A binder at this site faced a problem of mixed chemistry. The target, a NUDIX domain-containing protein from a Chloroflexia bacterium, presented arginines, glutamates and a tryptophan close together on a helix and its neighboring loops. A nanobody had to accommodate both signs of charge as well as the nonpolar surface between them. All structures here were modeled, so every effect on binding is a prediction rather than a measurement.

Target sequence: MSIRESARLIVINERDEIFLFKHEDTAPSDLANPGPRRYWVTPGGGVEPGETWEAAARRELWEETGIEGVPLGPWVWSREKDGVLFGEPVRSVERYYLVHVHGVAYSQANQLDYEREVYQQQRWWPQAEIAASEETFFPEDLASLLVPVLAGEIPAEPVALAR

Starting nanobody: QVQLQESGGGLVQPGGSLRLSCAASGSISDFNMLGWYRQPPGKQREWVATIFGENDTDYADSVKGRFAISRDNAKNTVYLQMNDLKPEDTAVYYCNARRRRTKSWGQGTQVTVSS

Residues are numbered sequentially along each chain, not by an antibody scheme. In the starting model, the binder's N32 and M33 lay against target W62, while its F52, D56 and D58 gathered around target R58. Binder R98 paired with target E48 and E63, and the framework met the target loop from E48 to E51. Each step mutated the baseline, the best design up to that point.

## Step 1: Glycine in CDR3

The mutation R101->G decreased predicted affinity. The binder's arginine had formed a salt bridge with target E64 and rested against Y114 and Y119. Glycine could supply neither charge nor side-chain packing, which may explain why no reliable pose emerged. The starting design remained the baseline.

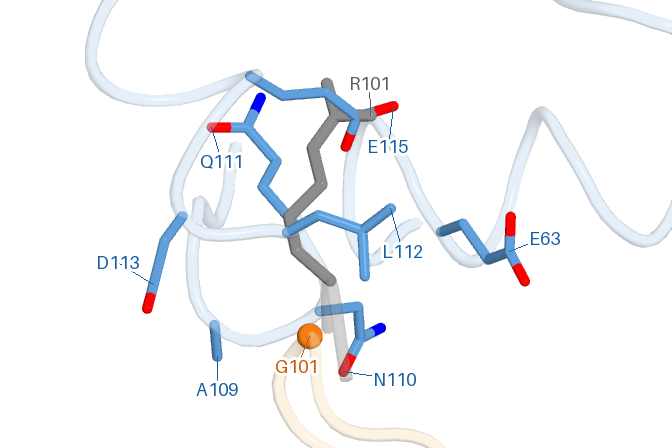
Binder R101->G near target E63, D113 and E115, with the old side chain in gray, the new one in orange and target residues in blue. Here and below, any dashes link polar atoms that lie close in one sampled model; the text counts only contacts that most of the models share.

## Step 2: Acidic residues in two loops

Together, F52->E, D56->E, R100->H and R101->D were disfavored by the calculation. The variant had no dependable pose. It had given up the phenyl ring against target R58, lengthened an aspartate paired with that arginine, and reversed the charge that had faced target E64. Any of these could have contributed, whereas binder R100 had only grazed target W62 and E63.

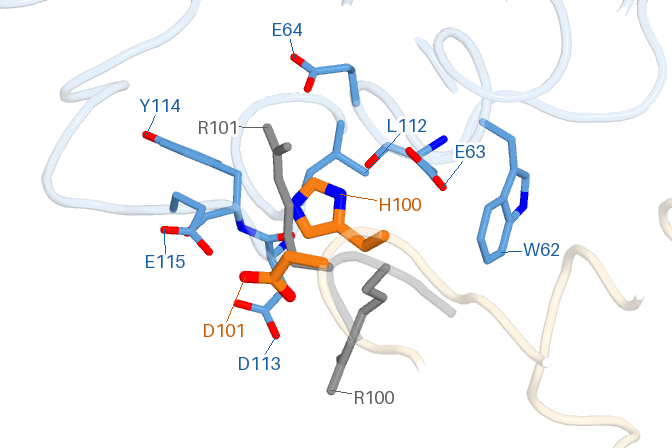
Binder R100->H and R101->D, overlaid on the earlier pose near target W62, E63 and E64.

## Step 3: Serine, lysines and leucine

The combination D56->S, R98->K, R100->K and K103->L ranked worse. Binder D56 had bridged to target R58, and binder R98 to target E48 and E63; the other two residues were peripheral. Serine lacks the charge, and lysine spans two carboxylates less readily than arginine. These were plausible costs, but the model could not place the variant with confidence.

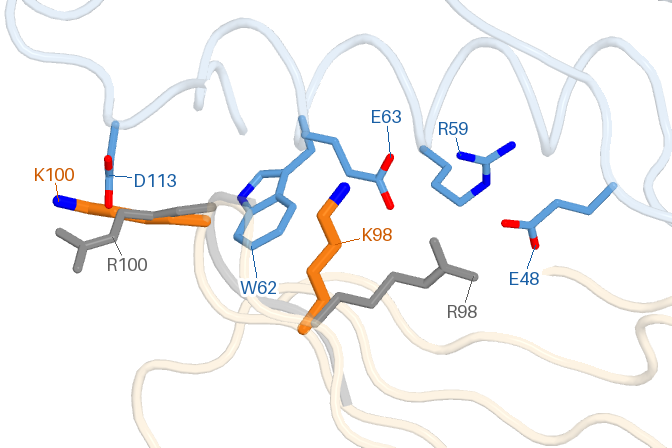
Binder R98->K and R100->K, superimposed on the earlier pose beside target E48, R59, W62 and E63.

## Step 4: Tyrosine in CDR2

F52->Y was predicted to be neutral. The tyrosine lay against target R58 as phenylalanine had, and its hydroxyl found no new partner. Elsewhere, the hydrogen bond from binder N32 to target E68 disappeared. The baseline kept phenylalanine.

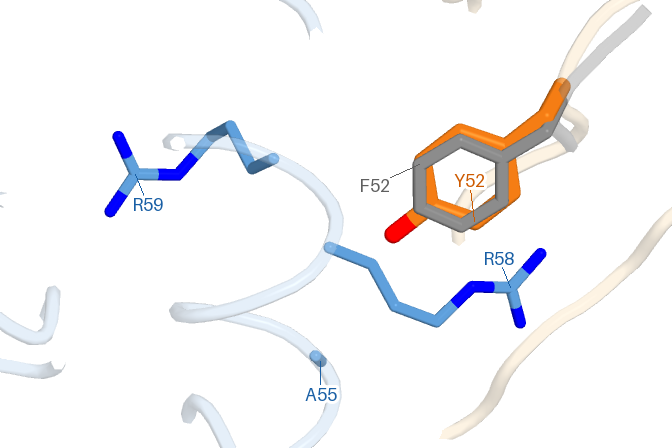
Binder F52->Y with target A55, R58 and R59.

## Step 5: Leucine and serine

M33->L with Y59->S gave a better predicted binder, which became the baseline. Leucine in CDR1 covered target R59 and W62, just as methionine had, and binder position 59 made no stable contact in either form. The contacts therefore did not explain the gain. A less flexible hydrophobic side chain may have helped, but the two mutations were not separated.

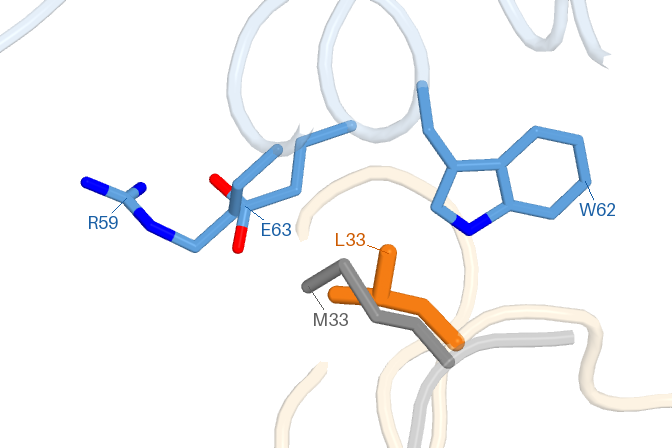
Binder M33->L against target R59, W62 and E63.

## Step 6: Tryptophan in CDR2

With F52->W, predicted affinity increased greatly. Phenylalanine had reached only target R58, whereas tryptophan contacted R58, R59 and W62. Binder R98 also gained packing against target W62. An indole offers a broad face to arginine side chains and other aromatic rings, so the benefit probably came from wider coverage of the helix, which tyrosine had not provided. This mutation was carried forward.

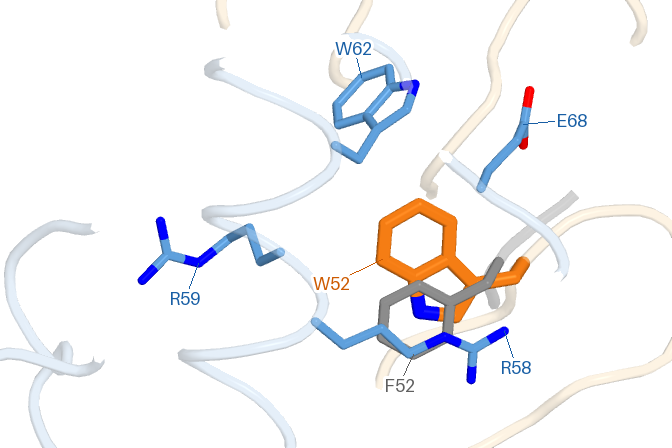
Binder F52->W among target R58, R59, W62 and E68.

## Step 7: Mutations in all three CDRs

N32->Y, L33->P, D56->N and R100->V together ranked far worse, and the pose became uncertain. In the baseline binder, N32 had touched target W62 and hydrogen-bonded to E68, L33 had rested on target R59, and D56 had paired with target R58. The backbone of binder R100 had bonded to target N110. Added bulk, a constrained backbone and a lost charge were all possible causes.

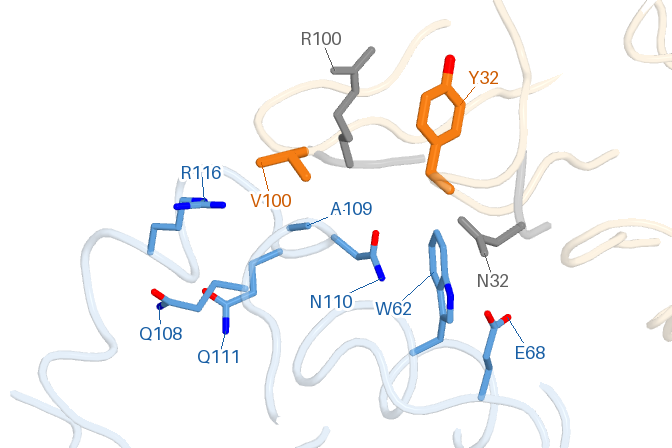
Binder N32->Y and R100->V near target W62, E68 and N110.

## Step 8: Glutamine and glycine

The pair L33->Q and K103->G was predicted to be strongly deleterious. No convincing complex was obtained. Since binder K103 had lacked a persistent contact, suspicion fell on the polar amide replacing leucine against target R59, although glycine could also have loosened CDR3.

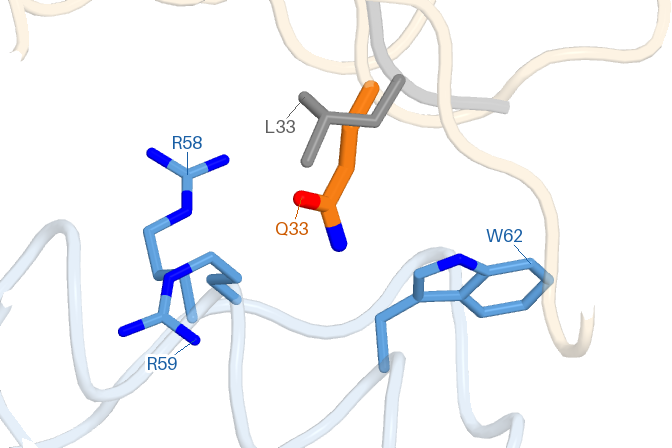
Binder L33->Q beside target R58, R59 and W62.

## Step 9: Aspartate and isoleucine in CDR1, with CDR3 mutations

N32->D, L33->I, R100->L and R101->S produced a much poorer predicted binder. Aspartate put a negative charge where binder N32 had bonded to target E68, inviting repulsion. Binder R101, whose partners had shifted since the start, had been bridging to target D113, bonding to the A109 backbone and lying against the like-charged R116. Without a trustworthy pose, the loss could not be assigned to one mutation.

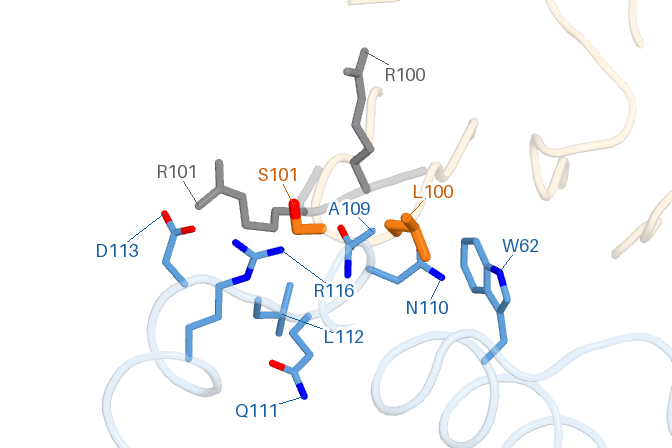
Binder R100->L and R101->S, placed on the earlier pose near target A109, N110, D113 and R116.

## Step 10: Leucine and tyrosine in CDR1, with CDR3 mutations

The calculation strongly disfavored N32->L, L33->Y, R100->P and R101->S. Leucine could not reproduce the side-chain hydrogen bond to target E68, and tyrosine may have crowded target R59. Proline restricted a stretch of binder backbone that had bonded to target N110. These remained inferences, because the binding geometry was unresolved.

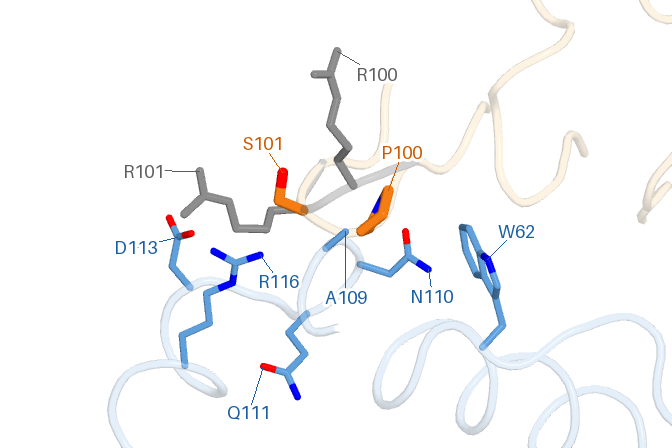
Binder R100->P and R101->S, mapped onto the earlier pose with target W62, N110 and D113.

## Step 11: Revisiting positions 33 and 52

When L33->M, W52->Y, R99->K and R101->G were combined, predicted affinity decreased sharply. The variant could not be positioned reliably. It lacked the indole that had spanned target R58, R59 and W62, a likely cost given step 6, although the other mutations may have added to it.

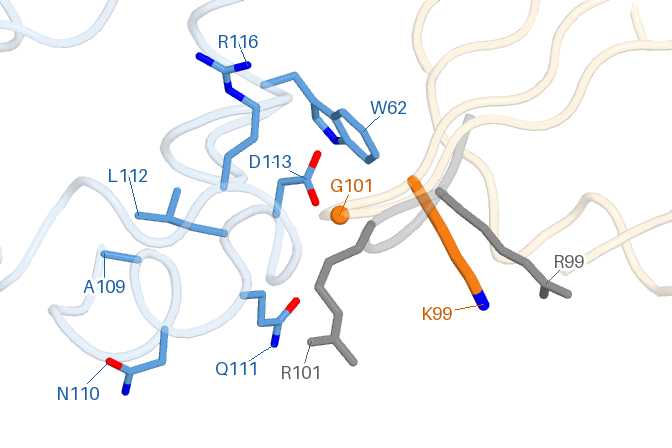
Binder R99->K and R101->G near target W62, N110, D113 and R116.

## Step 12: The arginines of CDR3

R98->K, R99->Y, R100->K and R101->K ranked much worse as a group. Binder K98 kept the salt bridge to target E63 and the packing on W62, but lost E48. K100 no longer bonded to target N110, K101 had no lasting contact, and Y99 only brushed target W62. Retaining positive charge had not preserved the interactions, suggesting that side-chain geometry also mattered.

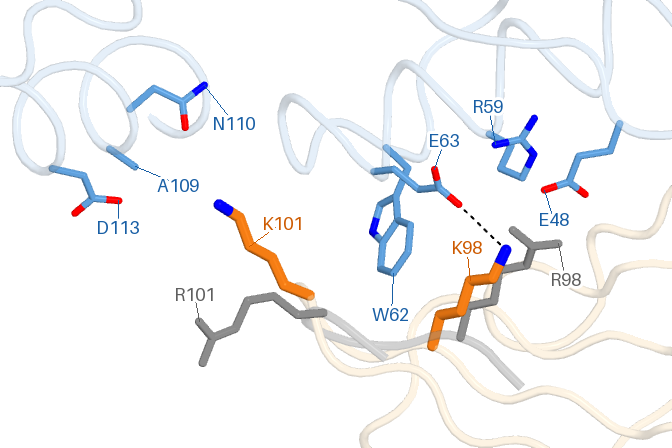
Binder R98->K and R101->K with target E48, E63 and D113.

## Step 13: Proline in CDR3

R99->P alone was predicted to be highly deleterious. Yet proline packed against target W62 and N110, which the binder's arginine had scarcely reached. The contacts did not account for the result; proline may have strained the loop next to binder R98.

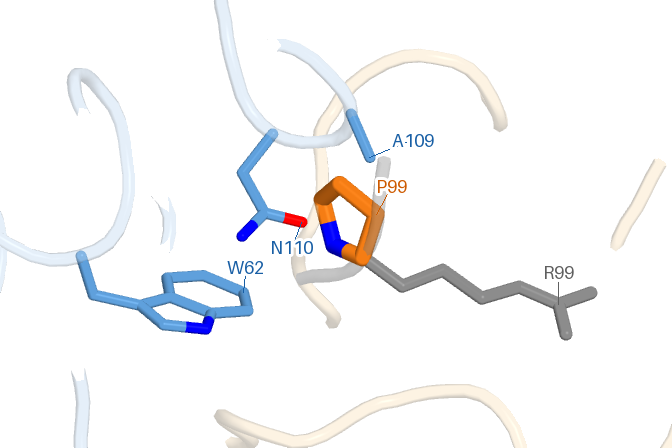
Binder R99->P near target W62, A109 and N110.

## Step 14: Charges around the periphery

D30->S, S59->Y, R101->G and K103->E were favored by the calculation and formed the new baseline. Binder positions 30 and 103 had no stable contacts before or after, and the restored Y59 just grazed target T52. G101 gave up the interactions with target A109 and D113, but also the like-charge encounter with R116. Meanwhile, binder D58 regained its salt bridge to target R58 and packed on A55.

No mutation could be credited alone. R101->G had been disfavored by itself in step 1, so its effect either depended on context or was outweighed here.

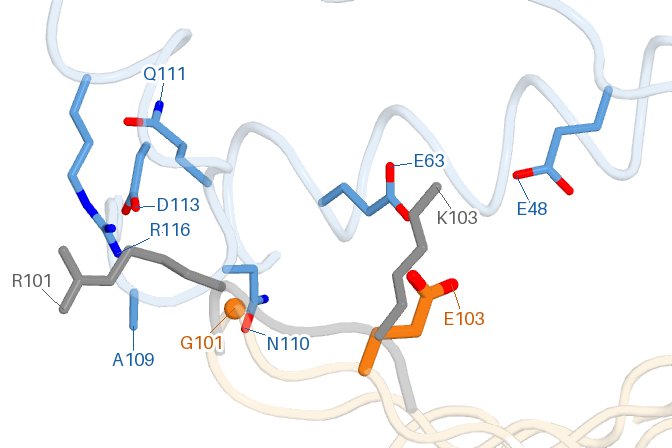
Binder R101->G and K103->E with target E48, E63, D113 and R116.

## Step 15: Glycine in CDR2 and lysine in CDR3

N55->G with R99->K gave a far poorer predicted binder. Position 55 stayed out of steady contact, and lysine skimmed target W62 as arginine had. However, binder D56 lost its salt bridge to target R58, and binder E54 approached the similarly charged target E68. Glycine may have let CDR2 rearrange, though its effect was not isolated.

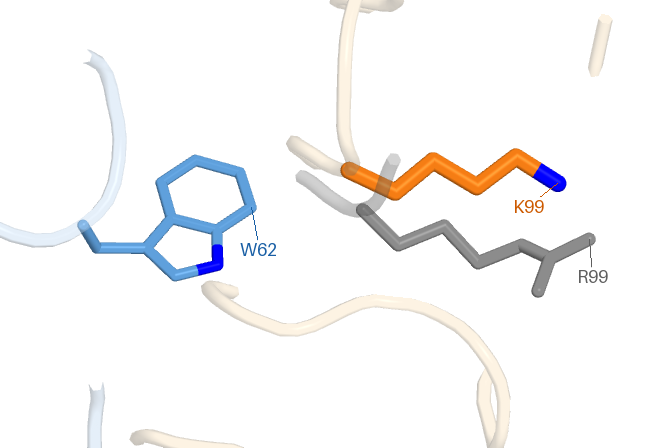
Binder R99->K beside target W62.

## The resulting design

The best design was that of step 14, which ranked far better than the start and had a confidently modeled interface. It carried D30->S, M33->L, F52->W, R101->G and K103->E.

Final nanobody: QVQLQESGGGLVQPGGSLRLSCAASGSISSFNLLGWYRQPPGKQREWVATIWGENDTDYADSVKGRFAISRDNAKNTVYLQMNDLKPEDTAVYYCNARRRGTESWGQGTQVTVSS

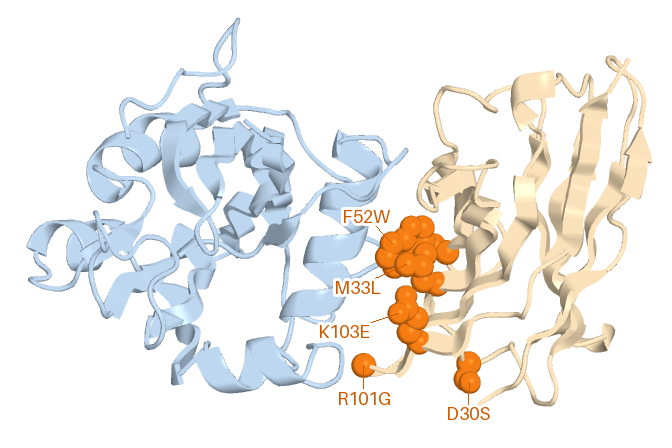
The final complex, with the target in pale blue, the binder in pale orange and side chains that differ from the start as orange spheres.

The predictions favored a broad aromatic side chain at binder position 52, where tryptophan covered target R58, R59, W62 and E68. Beside it, the best model had a hydrophobic L33 on target R59 and a neutral N32 hydrogen-bonding to target E68. Binder D56 and D58 supplied carboxylates for target R58, while binder R98 reached both target E48 and E63. In the framework, which was never varied, Y37 bonded to target E48, Q44 and E46 lay on P49, and W47 bonded to the P49 backbone and covered G50, E51 and A55.

The calculations disfavored proline at binder position 99. With less certainty, because the mutations came in groups, they argued against replacing N32, putting polar or bulky residues at 33, neutralizing D56, introducing glycine at 55 or exchanging R98 for lysine. Overall, they favored nonpolar coverage of the target helix, bordered by well-placed complementary charges.